# Substitutions in a nanobody against a Porphyromonas tetratricopeptide repeat protein

The target is a tetratricopeptide repeat protein from Porphyromonas, possibly a single domain of it: KRALEADPNHANTLGNYAVFLNDIRHAYDQAEMYYKQALEADPNHANTLGNYANFLCDIRHDYDQAEMYYKRALEADPNHANTLGNYAV

The starting nanobody, numbered sequentially along the chain: EVQLVESGGGLVQPGGSLTLSCAASGFILRILGMAWYRQAPGKKRELVAAIDSDDNTHYMDSVKGRFTISRDNAKNSVYLQMNSLRAEDTAVYYCAAFVYNGGFSIYWGQGTLVTVSS

Folding the sequences together gives this model.
Amino acid sequence: KRALEADPNHANTLGNYAVFLNDIRHAYDQAEMYYKQALEADPNHANTLGNYANFLCDIRHDYDQAEMYYKRALEADPNHANTLGNYAV
Amino acid sequence: EVQLVESGGGLVQPGGSLTLSCAASGFILRILGMAWYRQAPGKKRELVAAIDSDDNTHYMDSVKGRFTISRDNAKNSVYLQMNSLRAEDTAVYYCAAFVYNGGFSIYWGQGTLVTVSS
């Protein structure tokens, strides 16, 4: 915990852990918690916005919220080549 | 830093088999999981198979019974055995590693193309 607070990439680490929980562990409630914590650390973190949008679409079936987060991800980085599949679709 | 190198892609006929390999190299404290993803043209990248450090596995529904993920911990490698290949399996396949090195990072390979065609 203390190492995460000192890490200038705190939002990135939290977002990556959420992806691990989602994709590897299939621990969806825990994954959502870490997506939200990552966005508390950086509300404009484009990778996490896109990944959370995918989660809302695929896991929660909340398509209206998913679209909102996709749009925020593109606003945060219109030229970002982050996870290409997440935005191109 | 950590690098992932995929191999084993190619052209194969329907019903055929391929084995994809991925080796992670560089400074690695701990790999918590490895996975194979694929992306066909115009489609979203999708998880194909995953394996964690306890050898728990997961497969997408369309590949269950046809694909097998395995790993060799000594070589920091993951493998995907693909049997009974179909045209719909055509995609670029990407290896990913979920690595703890003081922070938590996801590393991606460059992709290997699998084409299933007559």
């Amino acid at each position: 915990k203390r190492a995460l607070e000192a890490d200038p990439n705190h939002a990135n680490t939290l977002g990556n852990y959420a992806v691990f929980l989602n994709d590897i562990r299939h621990a969806y409630d825990q994954a959502e918690m870490y997506y939200k914590q990552a966005l508390e650390a950086d509300p404009n973190h484009a990778n996490t916005l896109g990944n959370y949008a995918n989660f809302l679409c695929d896991i929660r079936h909340d398509y209206d919220q998913a679209e909102m987060y996709y749009k925020r991800a593109l606003e945060a980085d219109p030229n970002h080549a982050n996870t290409l599949g997440n935005y191109a679709v | 830093e950590v690098q992932l190198v995929e191999s084993g892609g190619g052209l194969v006929q329907p019903g055929g088999s391929l084995t994809l390999s991925c080796a992670a190299s560089g400074f690695i404290l701990r790999i918590l999981g490895m996975a194979w993803y694929r992306q066909a043209p115009g489609k979203k990248r999708e998880l194909v198979a995953a394996i964690d450090s306890d050898d728990n596995t997961h497969y997408m529904d369309s590949v269950k019974g046809r694909f097998t993920i395995s790993r060799d911990n000594a070589k920091n490698s993951v493998y995907l055995q693909m049997n009974s290949l179909r045209a719909e399996d055509t995609a670029v396949y990407y290896c990913a590693a979920f690595v703890y090195n003081g922070g938590f990072s996801i590393y991606w390979g460059q992709g290997t193309l699998v084409t299933v065609s007559s």

All structures and changes in binding described here are computed predictions, not experimental observations.

1. The first variant combines Gly103Asp and Ser105Asn in the binder's CDR3, where Gly103 has no stable contact and Ser105 only grazes target Asn16. Carrying both, the binder is predicted to bind better than the start, and it becomes the incumbent. Asn105 hydrogen-bonds to target Asn12, and Asp103 brushes target Thr13. The new bond plausibly helps, though this pair cannot apportion the credit.

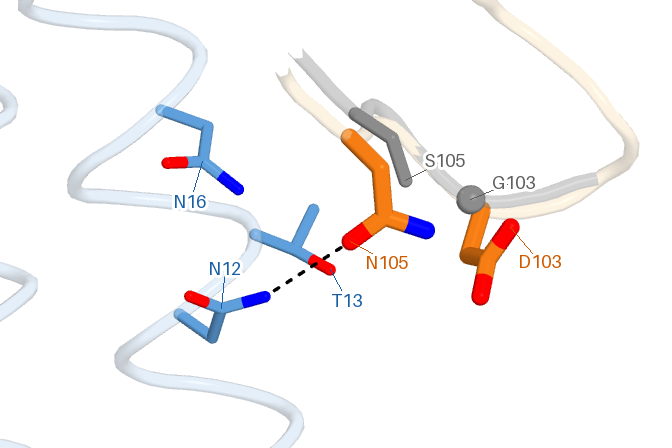
Ser105Asn and Gly103Asp, with old side chains gray, new ones orange, and target Asn12, Thr13 and Asn16 blue. The close-ups each come from a single predicted structure, whose polar contacts are dashed; some don't hold up in repeat predictions, and the text doesn't count them.

2. Ile106Val shortens a CDR3 side chain that rests against target Asn16 and Val19. The predicted change in binding is a decrease, so Ile106 stays. Valine still reaches target Asn16 but loses Val19, suggesting that isoleucine's extra carbon supplies useful packing. A new hydrogen bond from binder Asp103 to target Thr13 does not compensate.

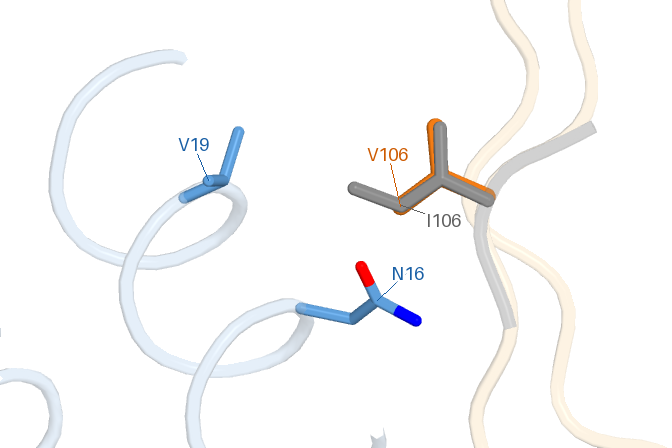
Ile106Val beside target Asn16 and Val19.

3. Asp52Lys reverses a CDR2 charge that pairs with target Arg25. With it comes Phe104Ile in CDR3, where the phenylalanine lies against target Asn16, Tyr17 and Phe20 and its backbone hydrogen-bonds to that asparagine. The model expects binding to fall sharply and finds no reliable pose. Charge repulsion or lost aromatic packing could each be responsible.

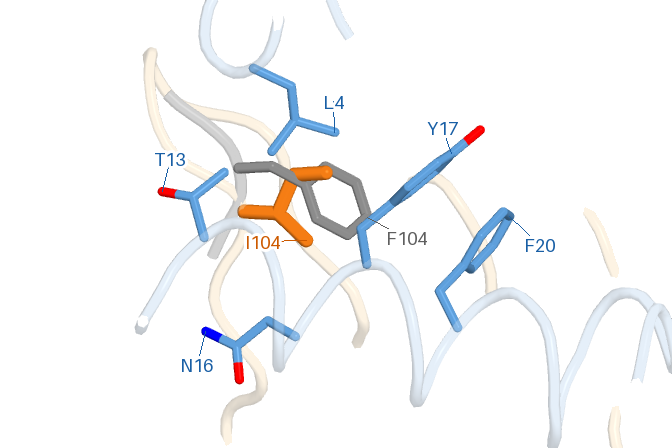
Phe104Ile among target Thr13, Asn16, Tyr17 and Phe20.

4. Asn56Glu alters a CDR2 residue that skims target Arg25, while Phe98Val removes a CDR3 ring seated on target Val19, Phe20 and Ile24. With these, the binder is predicted to bind far worse than the incumbent. Its placement is uncertain. Valine is probably too small for that hydrophobic patch, although the glutamate may contribute.

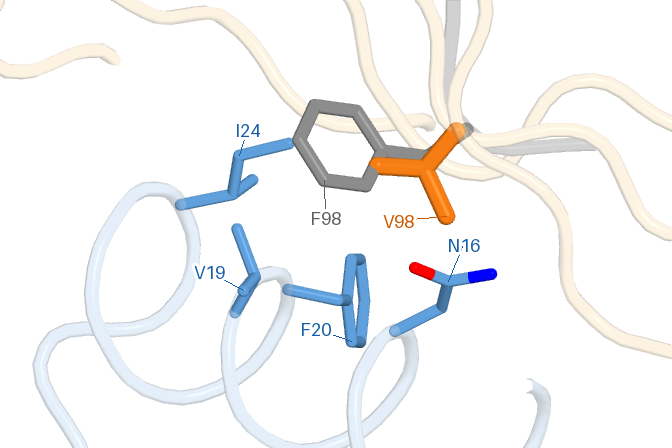
Phe98Val with target Val19, Phe20 and Ile24.

5. Asp103Ser changes only the CDR3 residue that brushes target Thr13. The computed effect is a decrease in binding, and Asp103 is kept. Serine makes the same glancing contact, so the contacts do not explain the preference for aspartate.

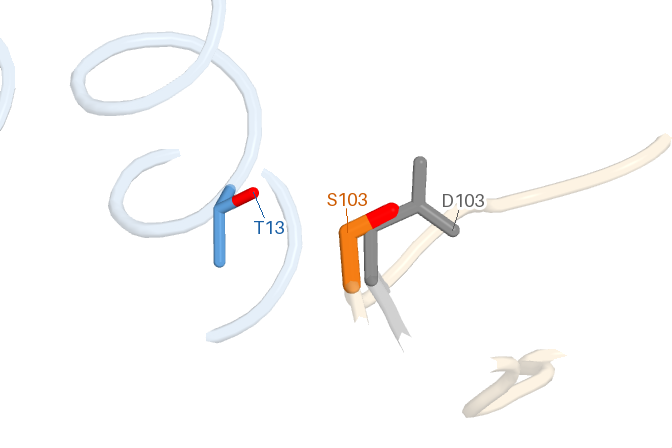
Asp103Ser next to target Thr13.

6. Phe98Ile and Asn105Leu replace the ring on target Val19, Phe20 and Ile24 and the amide bonded to target Asn12. For this pair, the model expects a steep fall in binding. No dependable pose emerges. Leucine's side chain cannot hydrogen-bond and isoleucine lacks the ring's broad face, so both contacts may suffer.

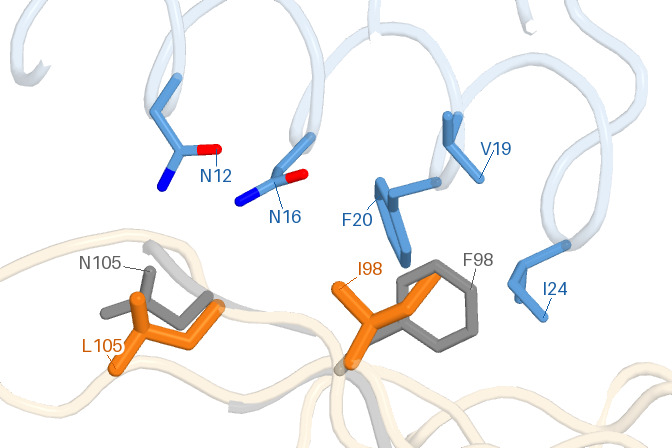
Phe98Ile and Asn105Leu with target Asn12, Val19, Phe20 and Ile24.

7. Asn105Phe, on its own, puts a ring in place of the amide bonded to target Asn12. Carrying it, the binder is predicted to bind worse than the incumbent. Phe105 merely grazes target Asn16, though binder Asp103 gains a hydrogen bond to target Thr13. This suggests that the polar contact at 105 is worth more than bulk.

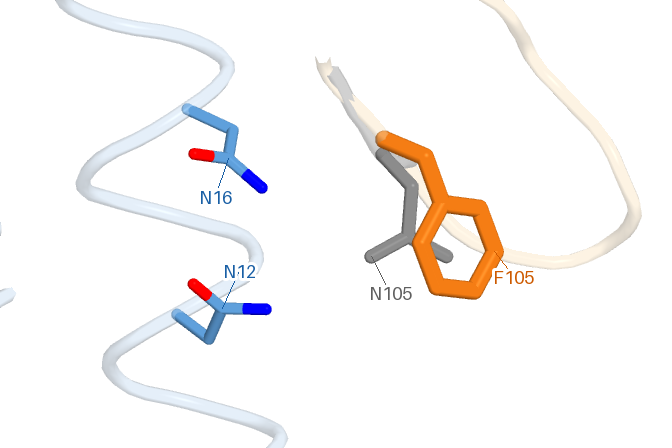
Asn105Phe beside target Asn12 and Asn16.

8. Ile51Trp enlarges a CDR2 residue that just reaches target Ile24, and Phe98Val again takes the ring off target Val19, Phe20 and Ile24. The predicted change is a large decrease in binding, with no trustworthy pose. Both variants containing Val98 fare alike, which casts suspicion on it without isolating it.

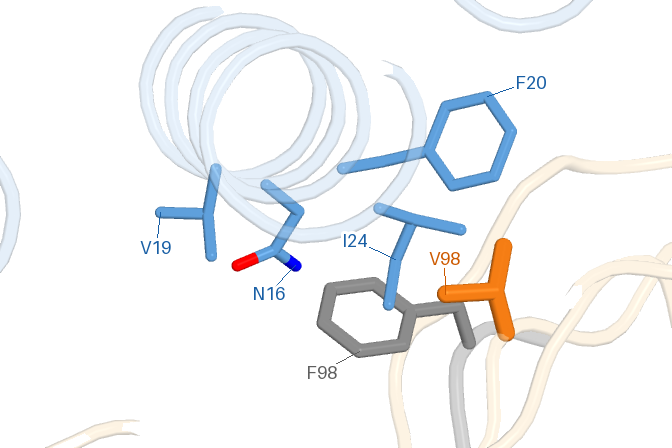
Phe98Val with target Asn16, Val19, Phe20 and Ile24.

9. Phe98Met swaps that same ring for a flexible chain, while Asn105Glu puts a charge on the partner of target Asn12. The model expects binding to drop a long way and cannot settle the complex. Methionine may cover the patch poorly, or the longer glutamate may miss the hydrogen bond.

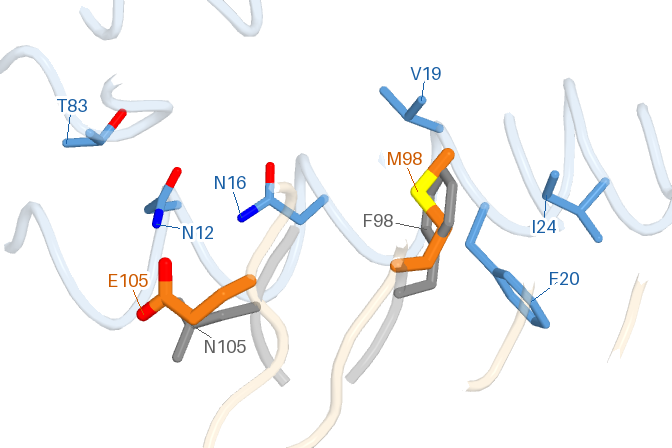
Phe98Met and Asn105Glu with target Asn12, Val19, Phe20 and Ile24.

10. Ala50Tyr and Asp54Trp add two aromatics to CDR2, where Ala50 sits against target Ile24 and Asp54 lightly touches target Arg25. With both, the binder is predicted to bind far worse. There is no reliable geometry to inspect, but tyrosine could well overcrowd a space that fits alanine, and tryptophan removes an acid near the arginine.

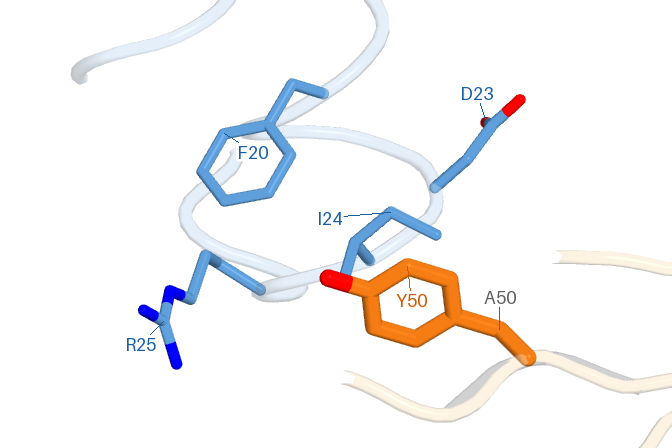
Ala50Tyr, laid onto the incumbent's pose, with target Phe20, Asp23, Ile24 and Arg25.

11. Phe98Tyr and Ile106Arg alter two CDR3 residues that share target Val19, the first also covering target Phe20 and Ile24, the second target Asn16. The computed result is a large loss of binding, and the pose is unresolved. Burying either a hydroxyl or a charge against this largely nonpolar surface is likely to be costly.

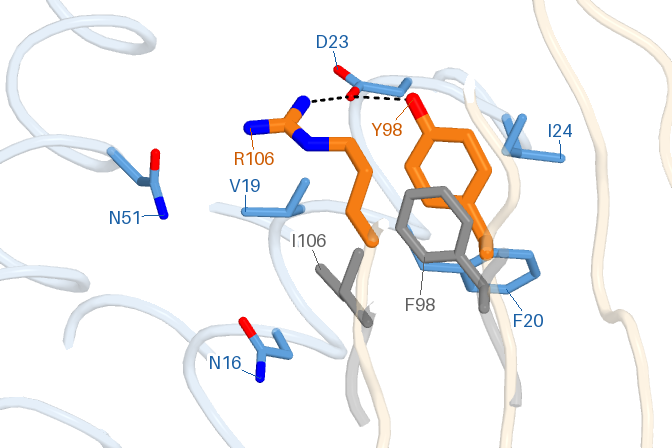
Phe98Tyr and Ile106Arg with target Asn16, Val19, Phe20 and Ile24.

12. Asp54Gln neutralizes the residue skimming target Arg25, and Ile106Met replaces the branched side chain on target Asn16 and Val19. Here the model expects binding to fall heavily, and offers no convincing pose. Together with the valine result, this hints that isoleucine's shape matters at 106, though the lost charge may also count.

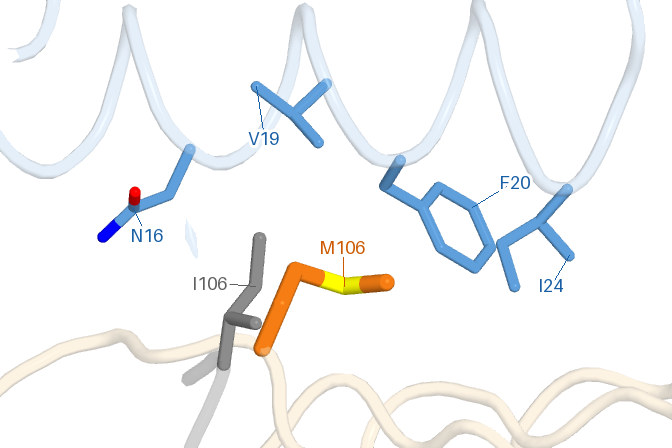
Ile106Met near target Asn16 and Val19.

13. Phe98Ala and Phe104Gly strip away two rings that together span the target helix from Asn16 to Ile24. So altered, the binder is predicted to bind far worse than the incumbent. It cannot be placed with confidence, presumably because so much hydrophobic contact is gone. Glycine may also loosen the loop.

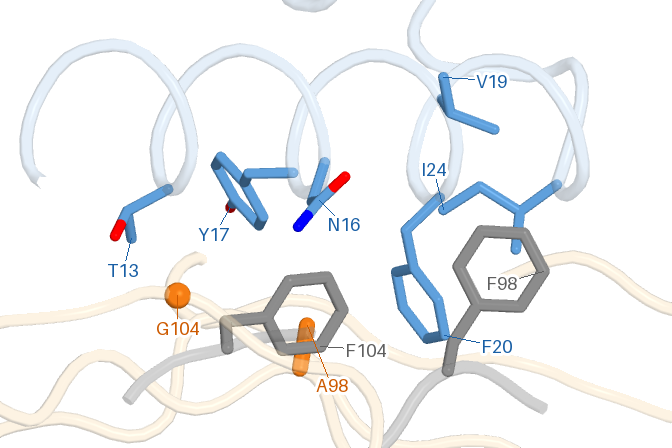
Phe104Gly and Phe98Ala with target Asn16, Tyr17, Val19, Phe20 and Ile24.

14. His58Tyr changes a CDR2 residue that both leans on and hydrogen-bonds to target His26, while Tyr100Gln changes a CDR3 residue with no lasting contact. The predicted change is an increase in binding, making this the new incumbent. Tyr58 keeps the packing without the hydrogen bond, and Gln100 stays clear of the target. The larger ring may fit better, but the contacts do not establish which substitution helps.

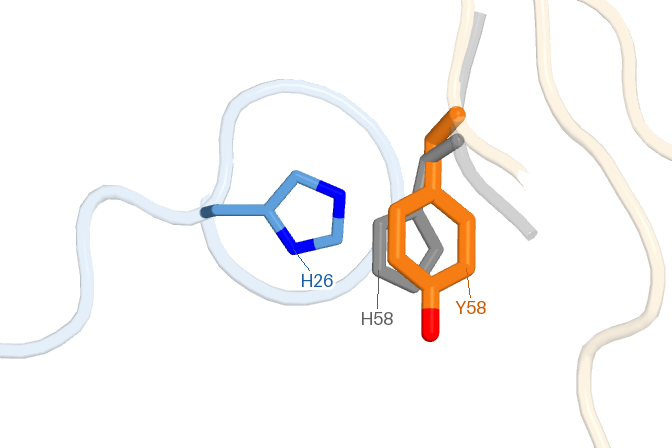
His58Tyr beside target His26.

15. Leu32Glu introduces an acid in CDR1, where leucine lies against target Phe20. The model expects binding to rise, and this variant takes over as incumbent. Glu32 retains that contact, and the backbone of binder Phe104 gains a hydrogen bond to target Thr13. Nearby target Arg25 might favor the negative charge, although no salt bridge to Glu32 appears.

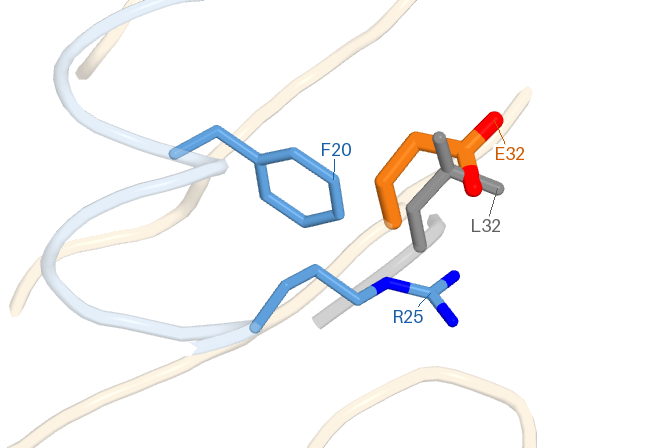
Leu32Glu with target Phe20 and Arg25.

16. Glu32Ile makes the same neighbor of target Phe20 hydrophobic again. Carrying it, the binder is predicted to bind worse, so Glu32 remains. Isoleucine still meets the ring, but the bond from binder Phe104 to target Thr13 disappears. Since glutamate outperforms both leucine and isoleucine, its advantage probably lies in charge or in how the loops are seated.

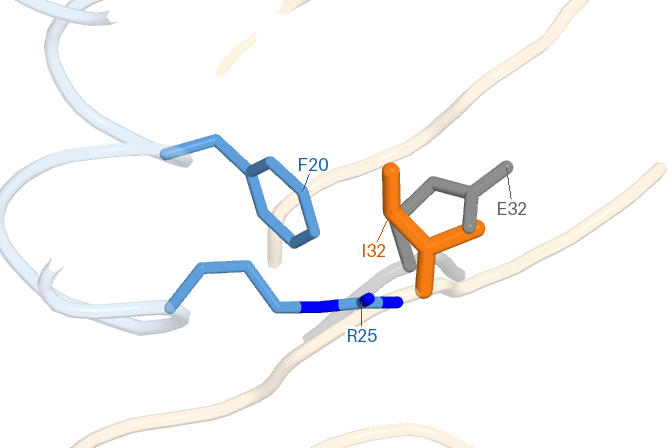
Glu32Ile with target Phe20 and Arg25.

17. Asn105Pro replaces the CDR3 partner of target Asn12. The computed change is a large decrease in binding, with no credible pose. Proline gives up the amide, as phenylalanine does, but also restricts the backbone between binder Phe104 and Ile106, which may explain the heavier penalty.

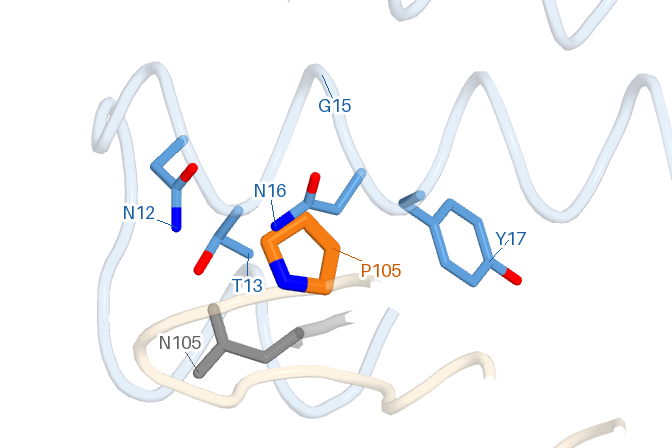
Asn105Pro, laid onto the incumbent's pose, with target Asn12, Thr13 and Asn16.

18. Gly102Val changes a CDR3 residue without a steady contact, and Phe104Gln removes the ring from target Asn16, Tyr17 and Phe20. The model expects binding to fall sharply. Gln104 lies against target Thr13 and Tyr17 and keeps the backbone bond to Asn16, but loses the one to Thr13 and the packing against Asn16 and Phe20. Binder Asn105 also lets go of target Asn12. The missing ring is the likelier cause, though valine could distort the loop.

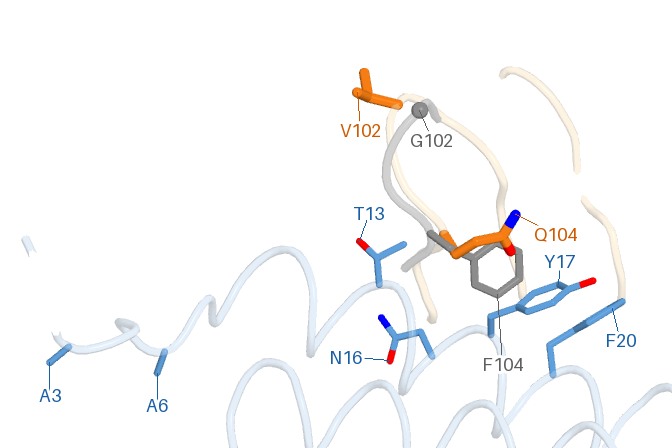
Phe104Gln and Gly102Val with target Thr13, Asn16, Tyr17 and Phe20.

19. Gly33Glu adds a side chain in CDR1, where glycine just grazes target Phe20. With it, the binder is predicted to bind far worse, and the incumbent stands. Glu33 reaches target Ile24, but binder Leu47 loses target Asp23, binder Asp52 loses its salt bridge to target Arg25, and binder Phe98 loses target Val19. The added bulk seems to push the surfaces out of register.

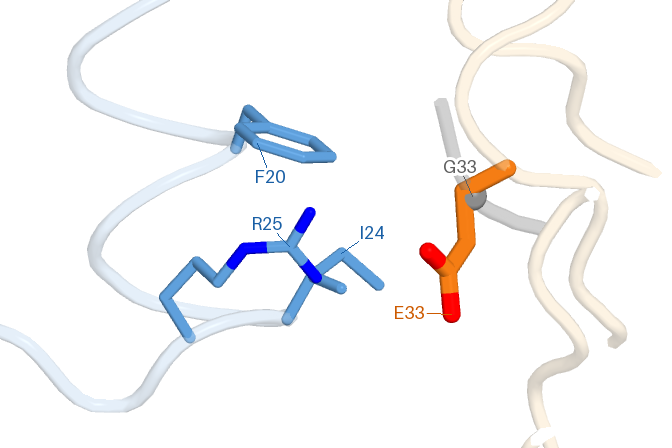
Gly33Glu with target Phe20, Ile24 and Arg25.

The best design is variant 15, which carries Leu32Glu, His58Tyr, Tyr100Gln, Gly103Asp and Ser105Asn and is predicted to bind far better than the start: EVQLVESGGGLVQPGGSLTLSCAASGFILRIEGMAWYRQAPGKKRELVAAIDSDDNTYYMDSVKGRFTISRDNAKNSVYLQMNSLRAEDTAVYYCAAFVQNGDFNIYWGQGTLVTVSS

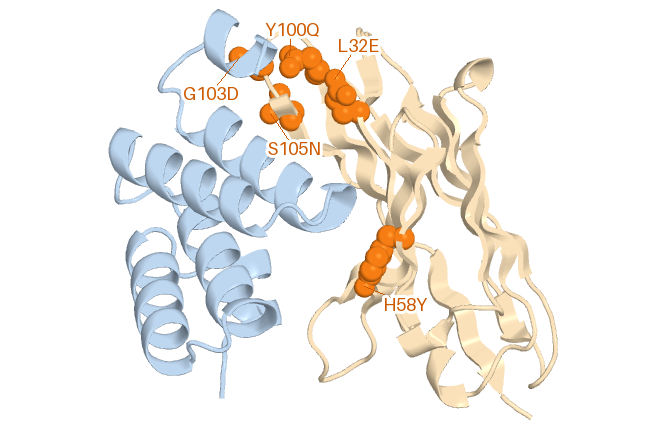
The final complex, with the target pale blue, the binder pale orange, and side chains that differ from the start as orange spheres.

The predictions favor a hydrophobic CDR3 surface laid along the target helix: Phe98 on target Val19, Phe20 and Ile24, Phe104 on target Asn16, Tyr17 and Phe20, and Ile106 on target Asn16 and Val19. Every variant lacking either phenylalanine fares far worse, though each also carries a second substitution. Hydrogen bonds border this patch, from binder Asn105 to target Asn12 and from the backbone of binder Phe104 to target Thr13 and Asn16.

Around that core, the favored binder pairs Asp52 with target Arg25 and sets Tyr58 against target His26. Its framework contributes too, with Tyr37 and Leu47 on target Asp23 and Lys44 bridging to target Asp58. Acids are preferred among the residues tried at binder positions 32 and 103, even though Asp103 ends up near the like charge of target Asp7. The predictions argue against shortening Ile106, putting a ring or a proline at 105, and crowding position 33, where glycine does far better than glutamate.